The nanobody covers a mixed surface on its target, a bacterial Activator of Hsp90 ATPase homologue 1/2-like C-terminal domain-containing protein. The patch takes in an exposed strand, a helix with acidic side chains, and neighbouring loops bearing aromatic and polar residues.

Target sequence: MATKHIIWRLHLKSPPKHVFTLLNTAEGRERFWCEKSSETDTGILFEFPNGMKYIGKVYERATDKVFKIDYFHSSVAFELEKNAIGGTDLTLTNSRVSNDEYEQMKAGWVSVLLNLKAVADFGIDLRNHDQGKTWDQGYVDN

Starting nanobody: QVQLVETGGGLVQPGGSLRLSCTASGFTFSSRIMTWYRQAPGKQRELVAVISPDADQINYTDSVRGRFTISRDNTKNMVYLQMNSLKPEDTAVYYCNVLFSNSWGQGTQVTVSS

Folding the sequences together gives this model.
């Protein structure tokens, strides 16, 4: 097949409402995922440190439970379950990932998810924010 | 797998035009986001332009916006970069690629000299 899927899990102390807000708002996404974000009439705009922009359609917004979007012509879903300590067990599923982008997308999600955990649970931004030191130049922290 | 061949570079005077072409193979071209990057001497490779499969999302870095046009022909597995109003700072080796690929072609040299 020409496509694969990626599954990652993340254990968070932050409750689902807080995690969903980070995913579902422009200000939230700007703290861990991209440099700038906004809502548009066709989807969510992402602007990345290297100047790349992408608009991803929203497939599902189930408050505090599911955030699912088009992401670079693949599909990414964040599923949030409240855990026993009041935090969140998050499952990321990225479907329809082309074989030739699989390795970079798989590794890129680890970076994004650890950034999410740092922001959500610790209030720390791990990213370097330098447009000359970006993912496509081999920097794991941007 | 992914194979990319860039052509169309050359020497031009400031204000001139060039059209770069990229032939792509080893993947389903019509479903993939295509990019142009450039690398000037002593600098890191930088993003220039991006085009979605249906050409409905097109992006340019600020320094080329309004001067460069990315386009594609899905029937020929080709991506193009029309470069107008060229400046000395556009001097670089230009590379096309499919988004998120680690496979790079040889590139094509563009030299804008006064």
């Amino acid at each position: 097949m020409a496509t694969k899927h990626i599954i990652w899990r993340l254990h968070l102390k932050s409750p689902p409402k807080h995690v969903f807000t980070l995913l579902n708002t422009a200000e939230g996404r700007e703290r861990f995922w991209c440099e700038k974000s906004s809502e548009t009439d066709t989807g969510i705009l992402f602007e990345f440190p290297n100047g790349m922009k992408y608009i991803g359609k929203v497939y599902e917004r189930a408050t505090d439970k599911v955030f699912k979007i088009d992401y670079f012509h693949s599909s990414v879903a964040f599923e949030l379950e409240k855990n026993a300590i009041g935090g969140t067990d998050l499952t990321l599923t990225n479907s329809r990932v082309s074989n030739d982008e699989y390795e970079q997308m798989k590794a890129g999600w680890v970076s994004v998810l650890l950034n999410l955990k740092a922001v959500a649970d610790f209030g720390i931004d791990l990213r370097n924010h330098d447009q000359g030191k970006t993912w496509d130049q081999g920097y794991v922290d941007n | 797998q992914v194979q990319l061949v860039e052509t169309g570079g050359g020497l031009v005077q400031p204000g001139g035009s060039l059209r770069l072409s990229c032939t792509a193979s080893g993947f389903t071209f019509s479903s993939r986001i295509m990019t142009w990057y450039r690398q000037a001497p002593g600098k890191q490779r930088e993003l220039v332009a991006v085009i979605s499969p249906d050409a409905d999302q097109i992006n340019y870095t600020d320094s080329v916006r309004g001067r460069f046009t990315i386009s594609r022909d899905n029937t020929k597995n080709m991506v193009y970069l029309q470069m107008n109003s060229l400046k000395p700072e556009d001097t670089a080796v230009y590379y096309c690629n499919v988004l998120f690929s680690n496979s790079w072609g040889q590139g094509t040299q563009v030299t804008v000299s006064s």

Every structure here is modelled, and every effect on binding is a computational judgement of that modelled interface, not a measurement. Numbering runs sequentially along each chain rather than by an antibody scheme. Swaps are always in the binder, and each round starts from the best design so far, the parent.

## Round 1: T35→S and S101→P

T35 in CDR1 grazes target M52, while S101 in CDR3 lightly touches target D100 and Q104. Swapping both is predicted to impair binding severely, and the nanobody can no longer be placed reliably. Proline may distort CDR3, but the two effects cannot be separated.

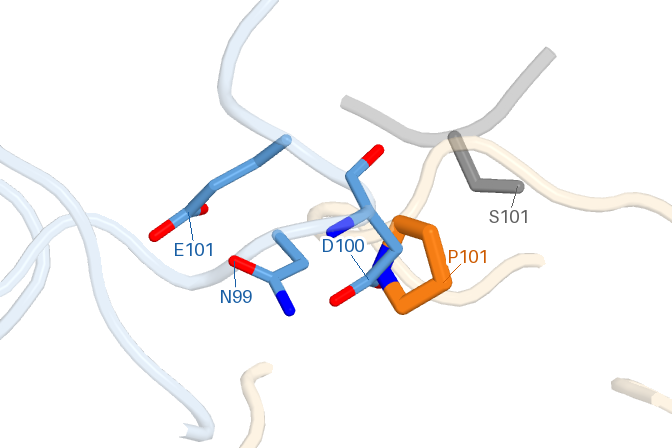
S101→P, laid onto the parent's pose near target N99, D100 and E101, with the old side chain gray, the new one orange and target residues blue. Dashes in these pictures mark polar contacts in a single prediction; the text counts only contacts that most of the models share.

## Round 2: I33→W and F100→M

I33 in CDR1 rests against target F72 and H73. F100 in CDR3 sits among target F72, E101, Q104 and M105, with a backbone hydrogen bond to Q104. The pair scores below the parent and leaves the binding mode uncertain. Tryptophan could be too bulky, methionine could be a poor substitute for a ring, or both.

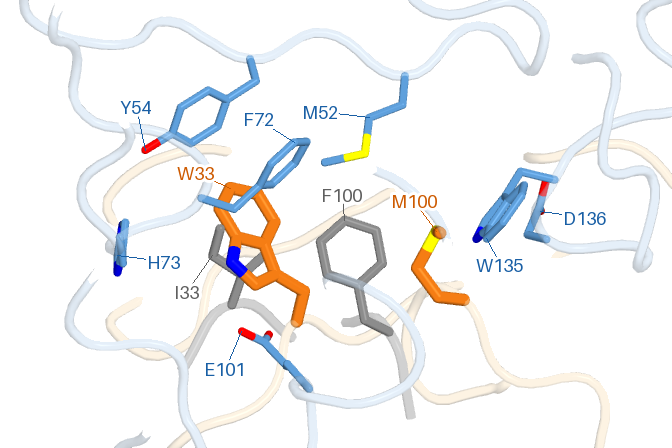
I33→W and F100→M, with target residues including Y54, F72, H73 and E101.

## Round 3: T28→D

T28 in CDR1 has no consistent contact with the target. With aspartate there, computed binding is essentially unchanged, and the parent stays. The new side chain reaches target M1, but touching a probably mobile chain end seems to be worth little.

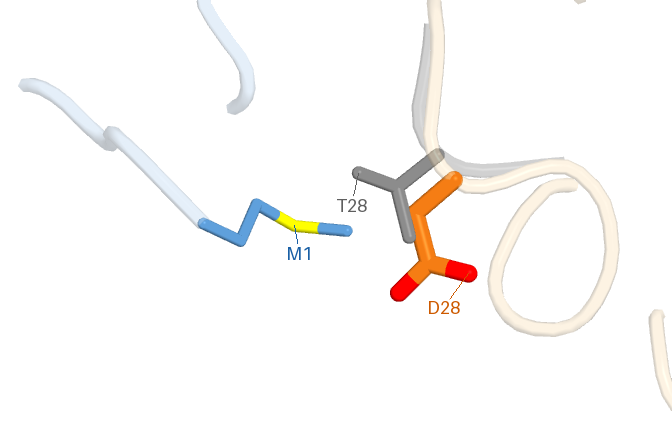
T28→D beside target M1.

## Round 4: T28→D and I33→F

The same aspartate now accompanies a swap of I33, the neighbour of target F72 and H73. Predicted affinity rises, and both swaps go forward.

F33 keeps those partners and adds target Y54, while D28 only brushes target M1 and binder F100 loses its packing against target Q104. Since aspartate alone was neutral, phenylalanine is the likely source of the gain, with a ring that spans the target's aromatic cluster from loop to strand.

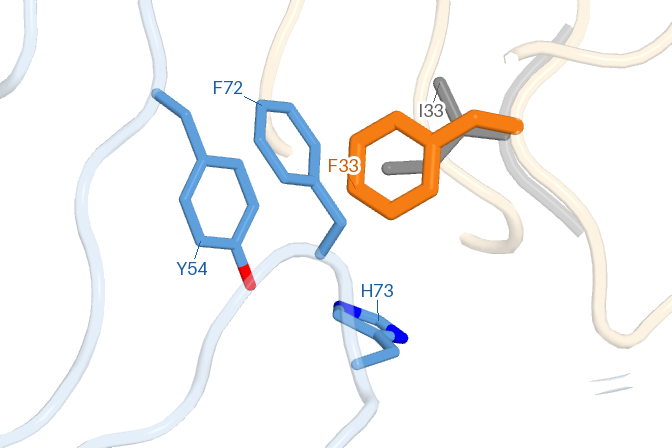
I33→F with target Y54, F72 and H73.

## Round 5: F27→W

F27 in CDR1 makes only glancing contact with target M1 and D100. Tryptophan is computed to be favorable and joins the parent. W27 lies against target D100, and binder F100 regains its packing with target Q104. The larger ring plausibly closes a gap at the rim.

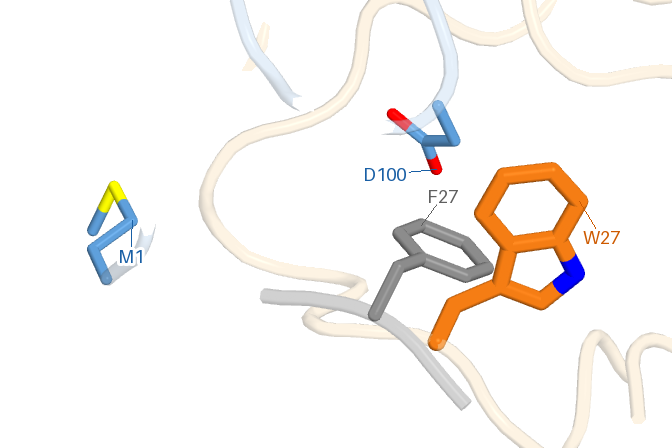
F27→W near target M1 and D100.

## Round 6: N102→T

N102 in CDR3 hydrogen-bonds to target Q104. Threonine scores level with the parent and is not kept. It loses the bond and merely skims target Q104 and D136, while binder W27 picks up target M1. Either that contact compensates, or the bond contributes little, as is common where water competes.

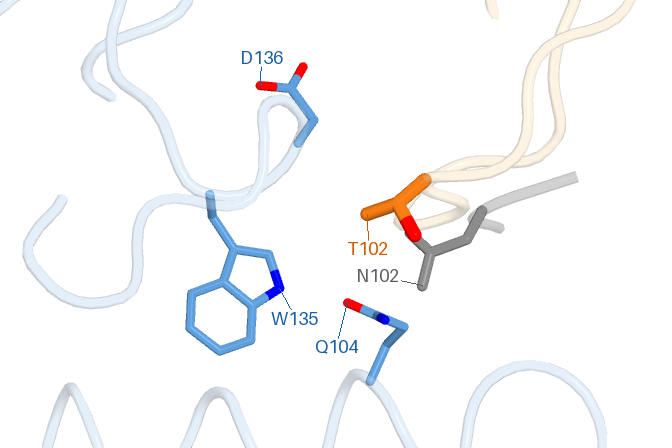
N102→T with target Q104, W135 and D136.

## Round 7: R32→H

R32 in CDR1 forms salt bridges with target D100 and E101. Predicted affinity holds about steady with histidine, so arginine stays. H32 has only faint contact with target S98, D100 and E101. The bridges may gain little more than it costs to strip water from their charges.

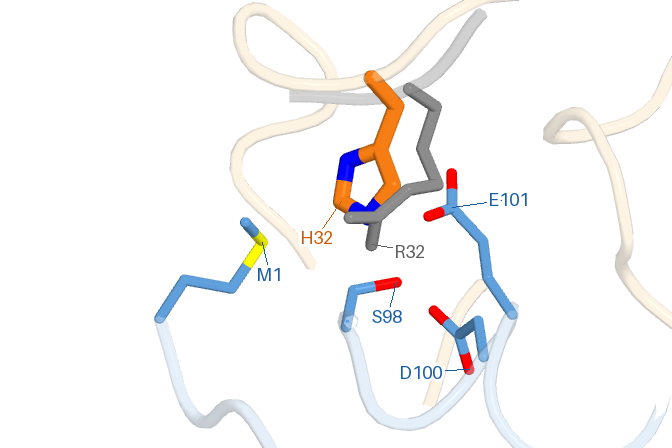
R32→H near target S98, D100 and E101.

## Round 8: S101→T

In the current parent, S101 of CDR3 has no lasting hold on the target. Computed binding goes up sharply with threonine, and this becomes the parent.

T101 nestles against target D100 and E101 and makes a backbone hydrogen bond to Q104. Next door, binder F100 gains target W135 and gives up packing with Q104, and binder W27 leaves target D100. The extra methyl group probably fills space against the helix, and the branched side chain may also steady the loop in a shape that seats F100 better.

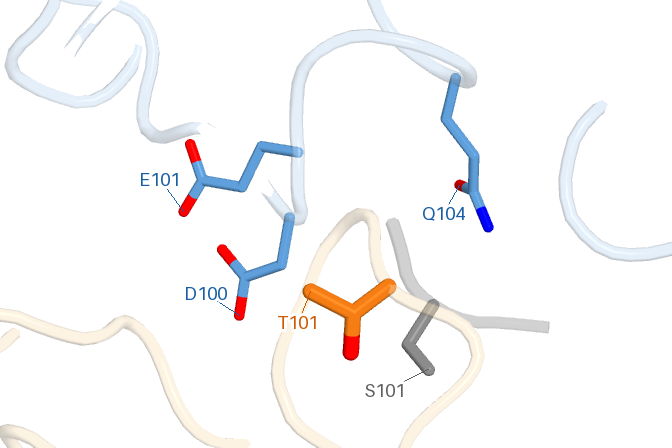
S101→T with target D100, E101 and Q104.

## Round 9: Q57→L and F100→H

Q57 in CDR2 lies along target Y54 and I55 and hydrogen-bonds to the I55 backbone. Binder F100 now contacts target F72, E101, M105 and W135. The double swap scores far below the parent, with no dependable placement. Leucine cannot make the side-chain bond, and histidine brings polarity into a largely hydrophobic pocket, so either could be responsible.

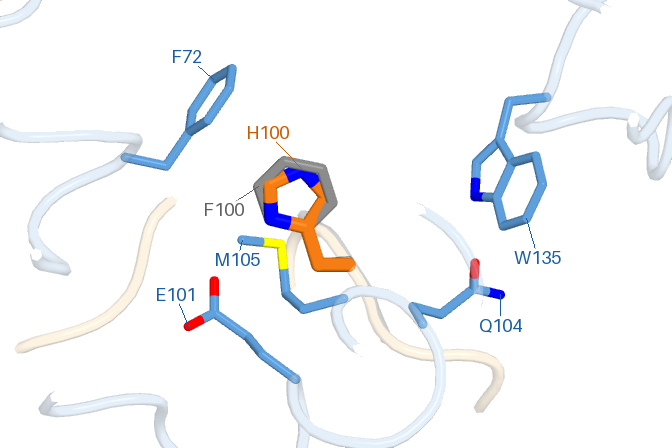
F100→H among target F72, E101, Q104, M105 and W135.

## Round 10: R32→Y

Tyrosine replaces the arginine that pairs with target D100 and E101. Predicted affinity falls, although Y32 contacts both acids and hydrogen-bonds to D100. Lost salt bridges alone are an unlikely explanation, because histidine lost them without penalty. The larger rigid ring may fit less comfortably.

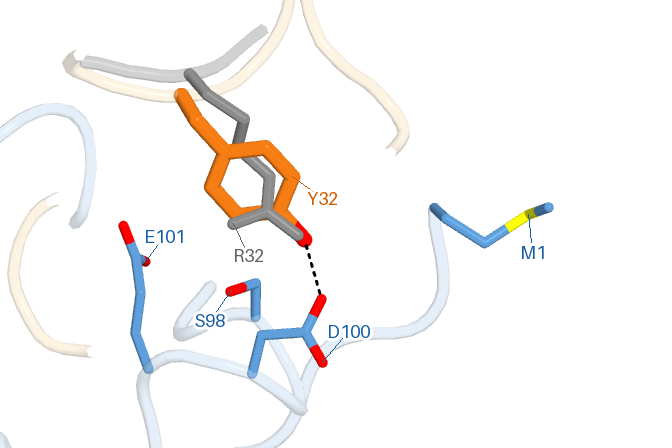
R32→Y near target S98, D100 and E101.

## Round 11: N59→E

N59 in CDR2 leans on target K53 and hydrogen-bonds to its backbone. Glutamate is computed to be strongly unfavorable. E59 still touches K53, but the hydrogen bond is gone and no salt bridge replaces it. An acid beside a lysine looks attractive, yet the strand backbone seems to need the shorter amide, which can donate a hydrogen bond as well as accept one.

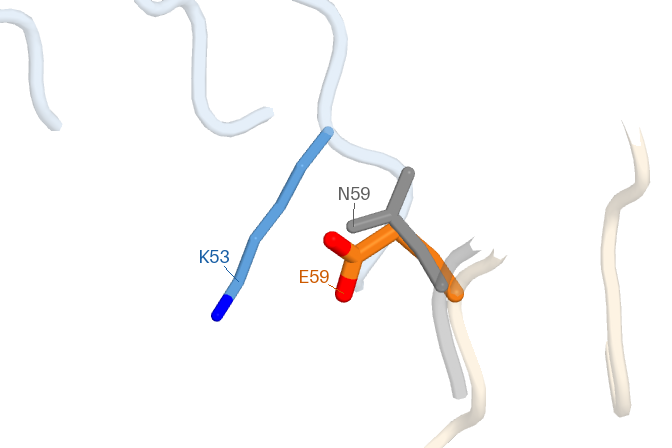
N59→E beside target K53.

## Round 12: F33→G and N59→S

Binder F33 covers target Y54, F72 and H73, and N59 holds the backbone of target K53. Shrinking both sends computed binding steeply down, and no trustworthy complex emerges. Glycine removes the ring and serine may fall short of the strand, though their shares of the loss are unknown.

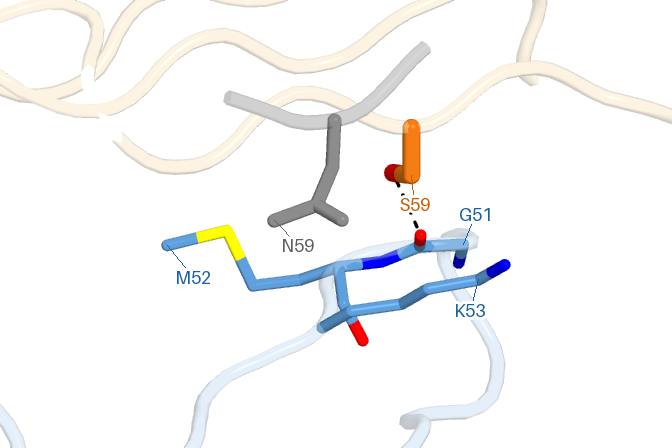
N59→S with target G51, M52 and K53.

## Round 13: F100→W

Binder F100 occupies the pocket lined by target F72, E101, M105 and W135. Tryptophan is predicted to impair binding. It touches the same residues, so the contacts do not explain the loss; perhaps the pocket is too snug for an indole.

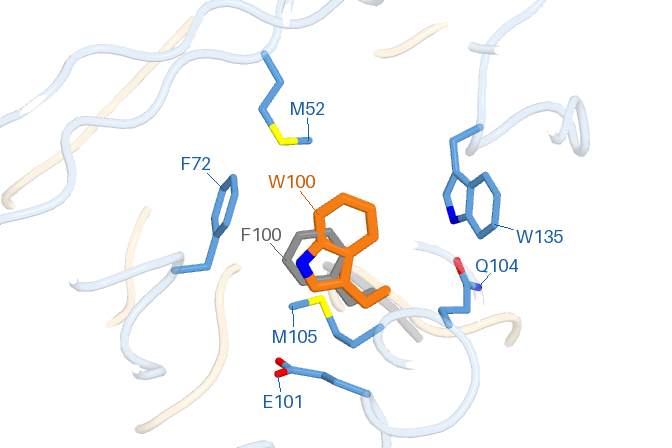
F100→W among target residues including F72, E101, M105 and W135.

## Round 14: F33→T and Q57→W

These swaps replace the ring on target Y54, F72 and H73 and the glutamine bonded to the backbone of target I55. The variant scores far below the parent, and its position on the target is unresolved. Threonine probably covers less of the cluster, and tryptophan may crowd the strand, but neither is tested alone.

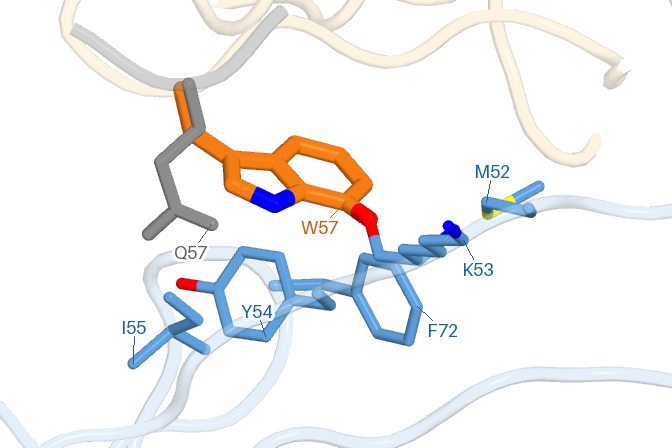
Q57→W near target residues including K53, Y54 and I55.

## Round 15: F100→M

Methionine, this time by itself, replaces the ring between target F72, E101, M105 and W135. Predicted affinity falls a long way.

M100 retains target E101 and M105 but loses both aromatic partners. Binder T101 and N102 lose their hydrogen bonds to target Q104, and framework Q44 comes off target Q137, although binder R32 gains contacts with target S98 and D100. The phenyl ring appears both to fill the pocket and to position the surrounding loop.

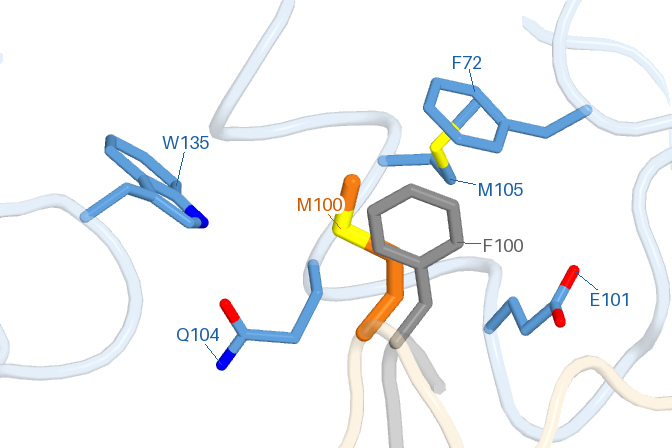
F100→M with target F72, E101, Q104, M105 and W135.

## Round 16: F33→M

A flexible hydrophobic chain takes the place of the ring spanning target Y54, F72 and H73. The swap is computed to be unfavorable. M33 reaches Y54 and H73 but misses F72, suggesting that hydrophobicity is not enough without the ring's breadth.

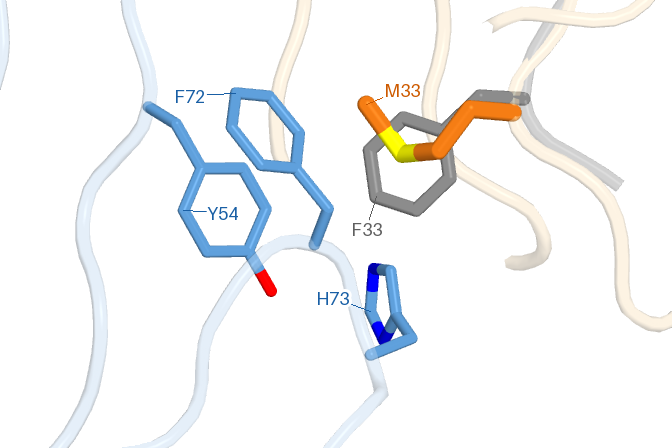
F33→M with target Y54, F72 and H73.

## Round 17: F33→I

The ring on target Y54, F72 and H73 reverts to the starting isoleucine. Computed binding goes down. I33 keeps F72 and H73 but loses Y54, and binder F100 parts from target W135. This single swap supports the idea that phenylalanine drove the gain in round 4.

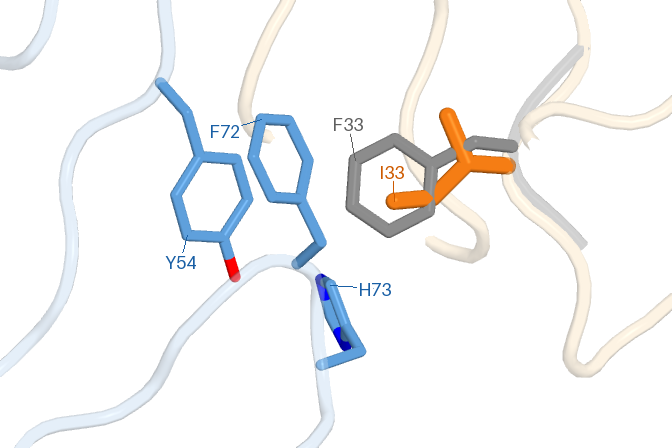
F33→I with target Y54, F72 and H73.

## What this target wants

The best design is the parent from round 8. It carries F27→W, T28→D, I33→F and S101→T, scores far above the start, and has a confidently predicted interface.

Final nanobody: QVQLVETGGGLVQPGGSLRLSCTASGWDFSSRFMTWYRQAPGKQRELVAVISPDADQINYTDSVRGRFTISRDNTKNMVYLQMNSLKPEDTAVYYCNVLFTNSWGQGTQVTVSS

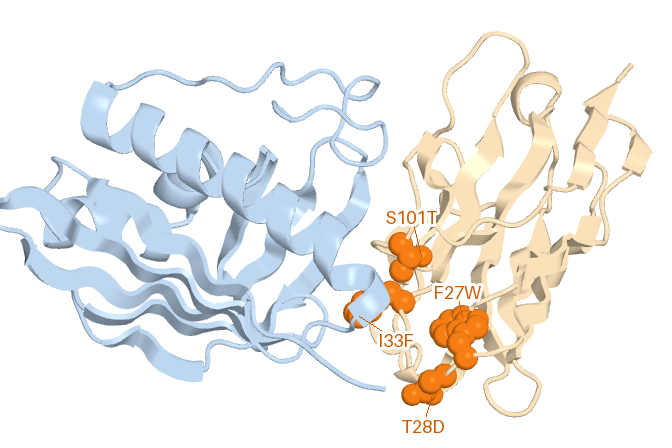
The whole final complex, with the target pale blue, the binder pale orange and side chains that differ from the start as orange spheres.

The predictions favor phenylalanine at binder positions 33 and 100, one spanning target Y54, F72 and H73 and the other seated among target F72, E101, M105 and W135. Beside the target helix they strongly favor threonine over serine at binder 101, and prefer tryptophan to phenylalanine at 27. Along the strand they favor binder N59, bonded to the backbone of target K53. Binder Q57 makes a similar bond to target I55, but it changes only in double swaps, so its importance is less certain.

The rim looks more forgiving: binder 28 accepts threonine or aspartate, 32 arginine or histidine, and 102 asparagine or threonine. Framework Y37, Q44 and R45 meet target D136 and Q137, and binder L47, V50 and L99 surround target M52, all untested.

The single swaps to avoid, on these predictions, are aliphatic replacements for either phenylalanine, tryptophan at binder 100, tyrosine at 32 and glutamate at 59. Overall, the modelled surface seems to reward a close fit and hydrogen bonds involving backbone more than it rewards pairing of charges.